# Fitting a minibinder to the ribonuclease VapC

A largely helical protein surface that mixes charged, aromatic and aliphatic side chains poses a chemical problem: a partner must cover the nonpolar groups while compensating any polar groups it takes away from water. Here that surface belongs to VapC, a Streptomyces ribonuclease, and the partner is a 92-residue minibinder.

Target sequence, possibly a single domain: MKRYHFAVVDTSVLLAVYNRKDEHHDRAVQALSLVERLVVSPMVLAELDYHLTTKISGKAAADALASMRAWAGTDRLKLATVGWPLISEAEQLMRRYADQDAIGMTDAVNAVLAWALPSPAILALDHHYRDVIAPRTAKEPPLHVVPDPL

Starting binder: MNKEKLRKLFDKYAPDLEEKDFEALLAFVDYLYENYEFDDILGDDEDGEELSDTLDILFSFNLAFLGLSEKQAFNLVKAFKEMVKEAKKENQ

Modelled complex:
């Protein structure tokens, strides 16, 4: 049985997975292997496309999308539905941190998606999910970020 | 692309592979054959241990879901390279 039934994945983890020479590659692959059903937002796919095209090639970006499409045909990966109600929650979260340690829309959407899960797990390498983003109410659990920091 | 040969290869190196997982891997292998020539898949190190960019993507992302050890994943990719080399010879 996998450690996490669901987890939202941030772009940072996917970038590390798709680059075998990334210093965080092994940690990212290990984190991904702990998840039974990966939740991917459309914003993460757009960022993955941008970074892979820029750093490697348009072919690499297309190959990454093809990999995700193949796994979306199973119960192992889900493309999240992001409509205006979810985007409104993300905008409120962005506004909360705008004056100090601002977060982007992709990070905010991922956080909102994670809080909609039975347990709010996120696969991410950047510090914002662990160190900046706090629960929105007293009853909301903190985001559970994987992998642990080095 | 020979689905039976591919199934046997994955069964040998990933013996607990579920049918849905095989179908996802099969779909990705079909993608490779539709969009790349055999030499593109094999890369510059056809007979060696170096992976092409295409095999690196298959190796990294797709194999992460299978929970294979590093040794198991390496042996699977190496066997897949041999299958592609054999297919290349059959089409010459």

All structures here are computed, as is every verdict on whether a substitution strengthens, weakens or maintains binding.

The binder initially meets the target mainly through its second and fourth helices. Every substitution is made in the binder and compared with the template, meaning the best design so far.

## Design 1

What does changing glutamate 70 to lysine do? The predicted effect is positive. Glu70, in helix 5, has no steady target contact, whereas Lys70 rests against the target's Asp26 and makes a backbone hydrogen bond with it. Replacing a negative charge with a positive one plausibly suits this acidic neighbor. Lys70 enters the template.

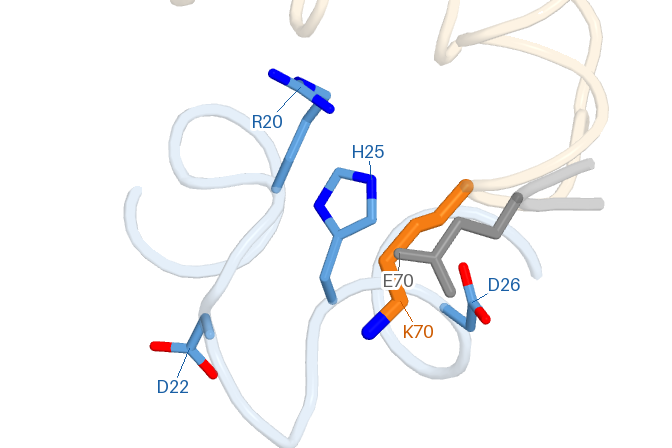
Glutamate 70 to lysine near Arg20, Asp22, His25 and Asp26, with the old side chain gray and overlaid on the new pose, the new one orange and target residues blue. These views use one predicted model apiece and draw its polar contacts as dashes; the text follows the consensus of the predictions, so the two can differ.

## Design 2

What happens on changing tyrosine 36 to isoleucine and serine 60 to asparagine? The result is a large predicted loss. In the template, the loop residue Tyr36 touches the target's Lys59 and hydrogen-bonds to its Asp63, while Ser60 in helix 4 lies against target Tyr18. The new design cannot be placed reliably. Isoleucine lacks the hydroxyl and asparagine needs more room than serine, so either could be responsible.

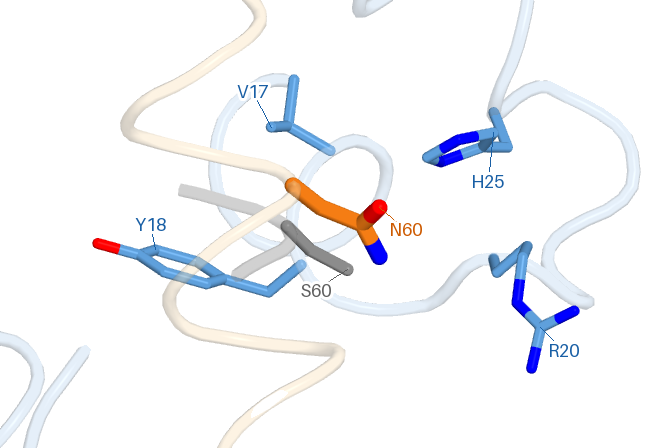
Serine 60 to asparagine, with target Val17, Tyr18, Arg20 and His25.

## Design 3

How does the binder fare with phenylalanine 38 to glutamate and phenylalanine 59 to tyrosine? It is more likely to bind, by the model. Position 38, in helix 3, has no steady target contact before or after. Position 59, in helix 4, goes from having none to lying against the target's Arg20, perhaps because a more polar ring suits arginine.

Elsewhere, binder Phe28 gains contact with target Ala66 and Ser67, and binder Ile57 with Asp63, while contacts with target Lys59, Ala60 and Thr74 lapse. Neither substitution can take sole credit, and both join the template.

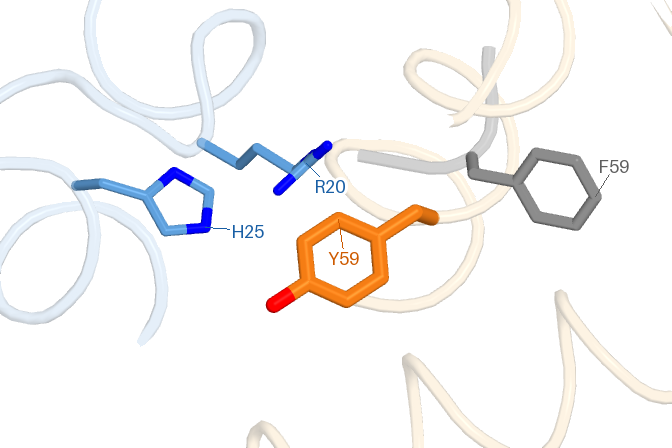
Phenylalanine 59 to tyrosine, with target Arg20 and His25.

## Design 4

What follows from changing threonine 54 to isoleucine? The predicted effect is strongly negative. Thr54, in helix 4, hydrogen-bonds to the target's Asp63, and with Ile54 no convincing complex emerges. Both side chains branch at the beta carbon, but isoleucine is larger and has no hydroxyl, so it may leave the carboxylate short of a polar partner.

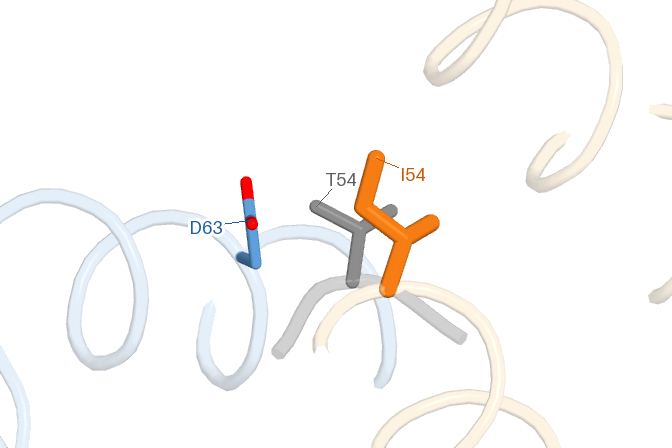
Threonine 54 to isoleucine, with target Asp63.

## Design 5

What comes of tyrosine 31 to asparagine together with serine 60 to tyrosine? By the model, the design is much less likely to bind. Asn31, in helix 2, keeps the hydrogen bond to target Asp63 but loses the ring's packing against Asp63 and Ala66. Ser60 hydrogen-bonds to the backbone of target Val17 and touches Tyr18, whereas Tyr60 meets Arg20 and His25.

The binder shifts, picking up contacts with target Lys59, Ala70 and Arg76 but surrendering those that Phe28 and Ile57 gain in design 3. Lost packing at position 31 and added bulk at 60 are both plausible causes.

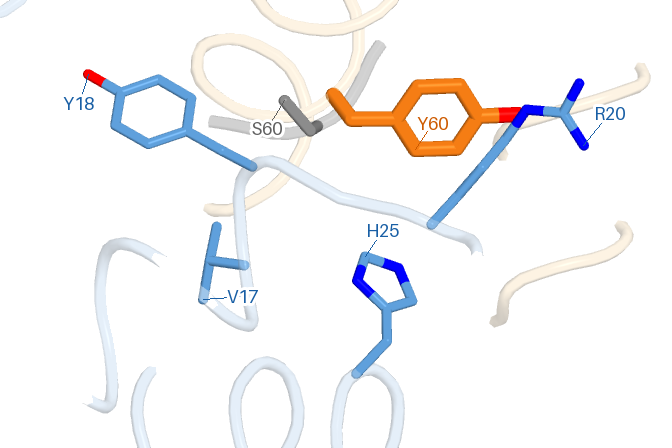
Serine 60 to tyrosine, with target Val17, Tyr18, Arg20 and His25.

## Design 6

What is the effect of tyrosine 59 to glutamate? A large loss is predicted. Glu59 replaces the ring's packing against target Arg20 with a salt bridge, and binder Leu66 gains contact with target Trp71. These contacts alone do not explain the result. One possibility is that an exposed ion pair, competing with water, is worth less here than the tyrosine's broad contact. The template keeps Tyr59.

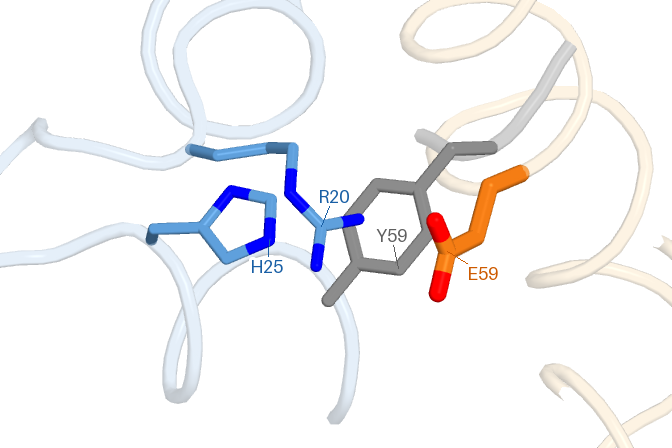
Tyrosine 59 to glutamate, with target Arg20 and His25.

## Design 7

How does leucine 63 to glutamate affect the design? It brings a predicted gain. Leu63, in helix 4, makes no steady target contact. Binder Glu63 hydrogen-bonds to the target's His25 and touches its Val29, and binder Phe65 gains contact with target Met68. These additions appear to outweigh any repulsion from the nearby target Asp26. Glu63 is carried into the template.

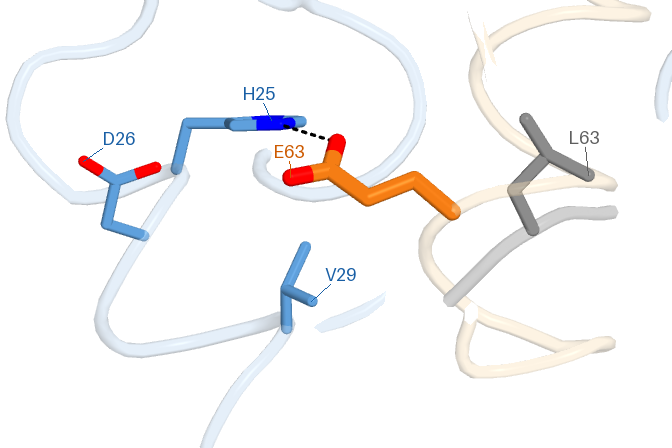
Leucine 63 to glutamate, with target His25, Asp26 and Val29.

## Design 8

What happens with phenylalanine 65 to leucine? The binder becomes far less likely to bind, by the model. Phe65, in helix 4, nestles against the target's Met68 and Trp71, but with Leu65 the binder's placement is uncertain. Leucine is still hydrophobic, which suggests that the size and flat shape of the ring matter here.

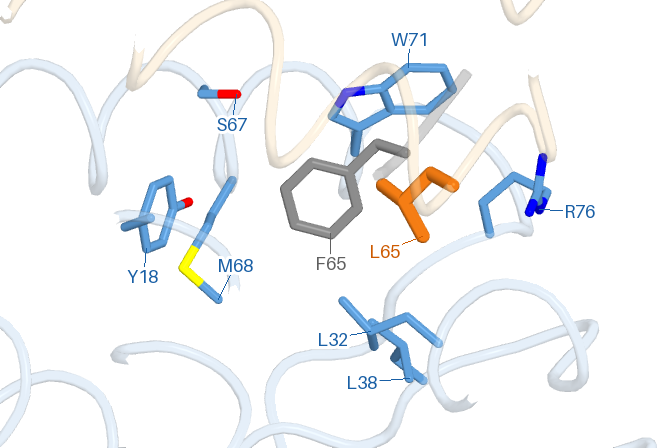
Phenylalanine 65 to leucine, with target residues including Leu32, Met68 and Trp71.

## Design 9

What do leucine 51 to methionine and alanine 64 to tyrosine do together? Their predicted effect is sharply negative. The loop residue Leu51 only grazes target Arg20, while binder Ala64, in helix 4, sits against target Val17. The new design has no dependable binding geometry. A large ring replacing a methyl group could cause crowding, although the methionine may also contribute.

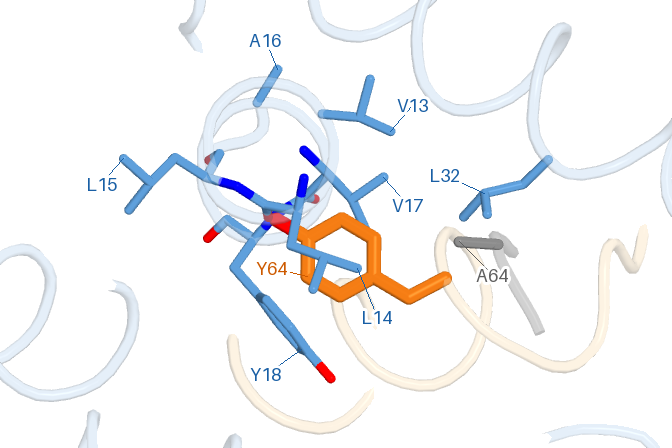
Alanine 64 to tyrosine, overlaid on the template's pose, with target Val17, Tyr18 and Leu32.

## Design 10

Where do glutamate 63 to phenylalanine and leucine 66 to tyrosine lead? They lead to a heavy predicted loss. In the template, Glu63 engages target His25 and Val29, and Leu66, also in helix 4, touches Trp71. With both rings present, the model cannot settle on a placement. Phenylalanine cannot make the hydrogen bond to His25, and tyrosine may fit poorly beside Trp71, but the two effects cannot be separated.

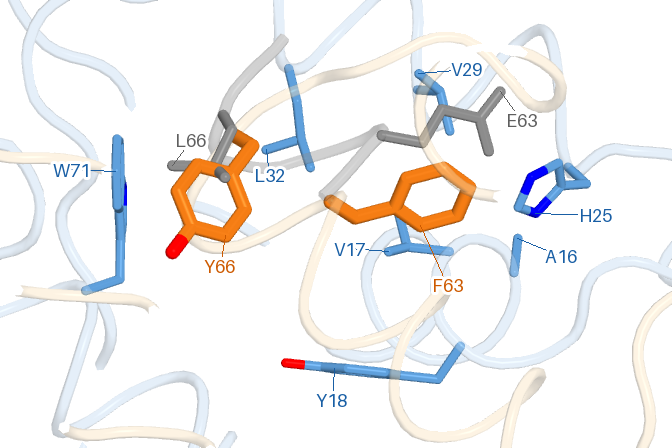
Glutamate 63 to phenylalanine and leucine 66 to tyrosine, overlaid on the template's pose, with target His25, Val29 and Trp71.

## Design 11

What results from tyrosine 31 to arginine and leucine 32 to arginine? The model makes binding much less likely. Tyr31 hydrogen-bonds to target Asp63 and covers it and Ala66, while binder Leu32 just brushes Asp63. The double arginine design yields no trustworthy complex. Opposite charge might seem to suit the aspartate, but flexible arginines may not reproduce the ring's fit or the leucine's packing within the binder.

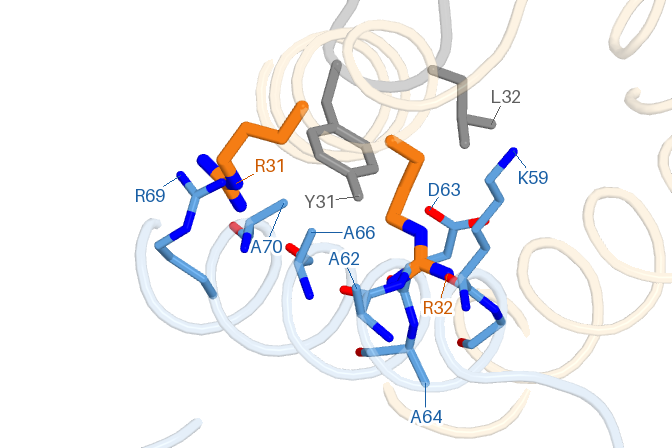
Tyrosine 31 and leucine 32 to arginine, overlaid on the template's pose, with target Lys59, Asp63 and Ala66.

## Design 12

How does the binder respond to alanine 24 to valine and alanine 64 to lysine? The predicted loss is large. Binder Ala24, in helix 2, contacts target Trp71, and binder Ala64 contacts Val17. Once both are enlarged, the binder's position is unresolved. Either site may be short of space, and lysine also brings charge to a nonpolar patch.

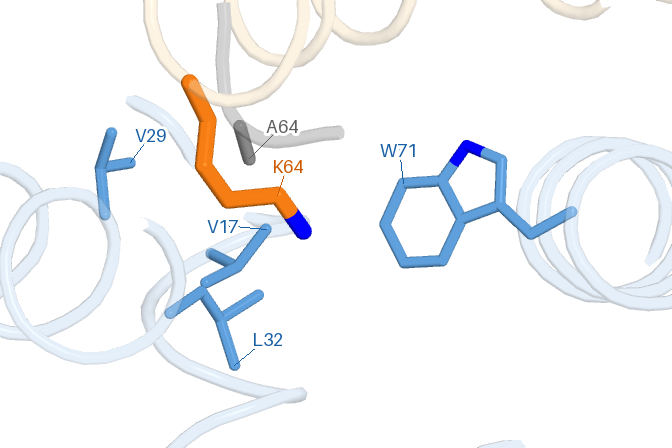
Alanine 64 to lysine, with target Val17, Val29, Leu32 and Trp71.

## Design 13

What does leucine 66 to isoleucine do? Its predicted effect is strongly negative. Leu66 leans on the target's Trp71, whereas the Ile66 design finds no reliable arrangement. Because the two residues are isomers, shape is the likely issue: branching nearer the backbone may disturb the helix or its packing.

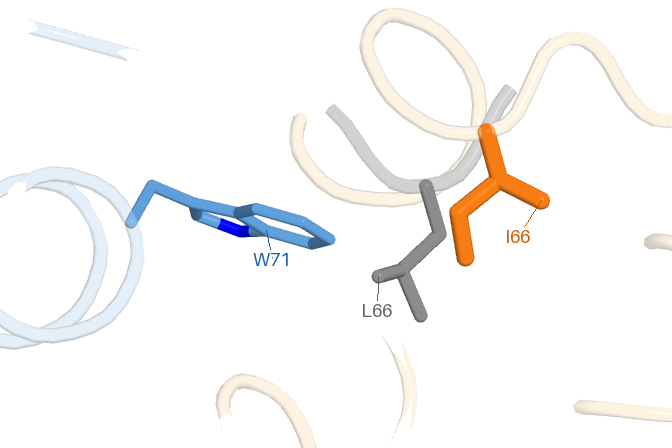
Leucine 66 to isoleucine, with target Trp71.

## Design 14

What is the outcome of tyrosine 31 to phenylalanine with phenylalanine 65 to tyrosine? This design is far less likely to bind, by the model, and its orientation is uncertain. Position 31 loses the hydroxyl that bonds to target Asp63, while position 65 gains one beside the largely nonpolar target Met68 and Trp71. Either could be costly even though both rings remain.

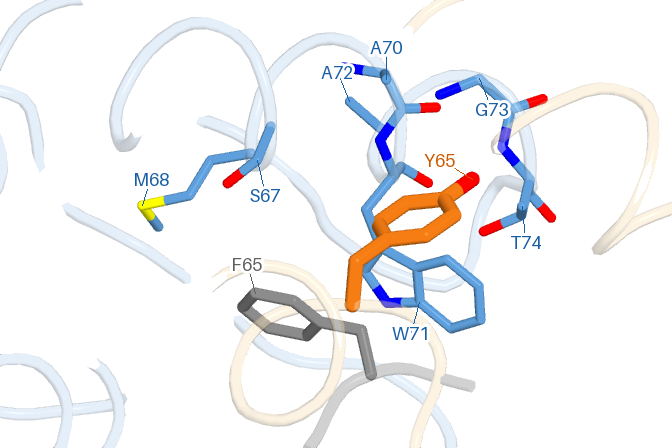
Phenylalanine 65 to tyrosine, overlaid on the template's pose, with target Ser67, Met68 and Trp71.

## Design 15

What happens on combining phenylalanine 28 to arginine with phenylalanine 65 to tyrosine? The pair gives a large predicted loss. Phe28, in helix 2, spans target Asp63, Ala66 and Ser67, and Phe65 meets Met68 and Trp71. Without them, no credible complex is modelled. Tyr65 is shared with design 14, which makes it a suspect, but it is never tested alone, and losing the Phe28 ring could also matter.

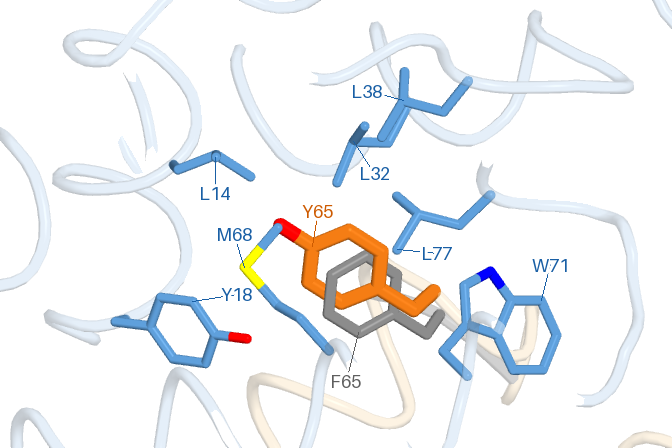
Phenylalanine 65 to tyrosine, overlaid on the template's pose, with target Tyr18, Leu32, Met68 and Trp71.

## The final design and what the target favors

Design 7 is the best overall, carrying Glu38, Tyr59, Glu63 and Lys70. Its interface is modelled with confidence, and it is much more likely to bind than the starting design, by the model.

Final binder: MNKEKLRKLFDKYAPDLEEKDFEALLAFVDYLYENYEEDDILGDDEDGEELSDTLDILYSFNEAFLGLSKKQAFNLVKAFKEMVKEAKKENQ

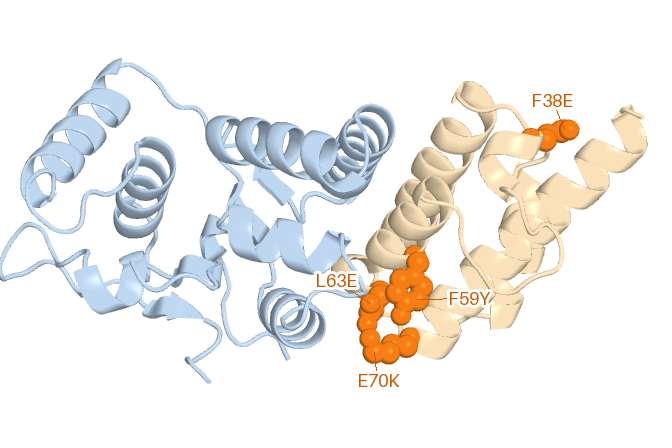
The final complex, with the target pale blue, the binder pale orange and side chains that differ from the start as orange spheres.

The predictions favor precisely shaped nonpolar side chains around the target's Met68 and Trp71: phenylalanine at binder position 65 and leucine at 66, supported by Phe61. At target Asp63 and Ala66, they favor keeping the ring of binder Phe28 and the hydroxyl-bearing Tyr31 and Tyr36, along with Thr54 nearby. Binder Ala24, Ser60 and Ala64 appear best left small. Of these positions, only 54, 65 and 66 are tested singly.

Among the polar contacts, the predictions favor binder Glu63 at target His25, Lys70 in a salt bridge with Asp26, and Tyr59 against Arg20. Binder Asp56 also pairs with Arg20, and Glu18 and Asp21 with Arg76, though these three are never varied. The computed results argue against adding bulk beside target Val17, removing hydrogen-bond donors near its Asp63, trading the Tyr59 ring for a salt bridge, or treating similar hydrophobic residues as interchangeable beside Trp71.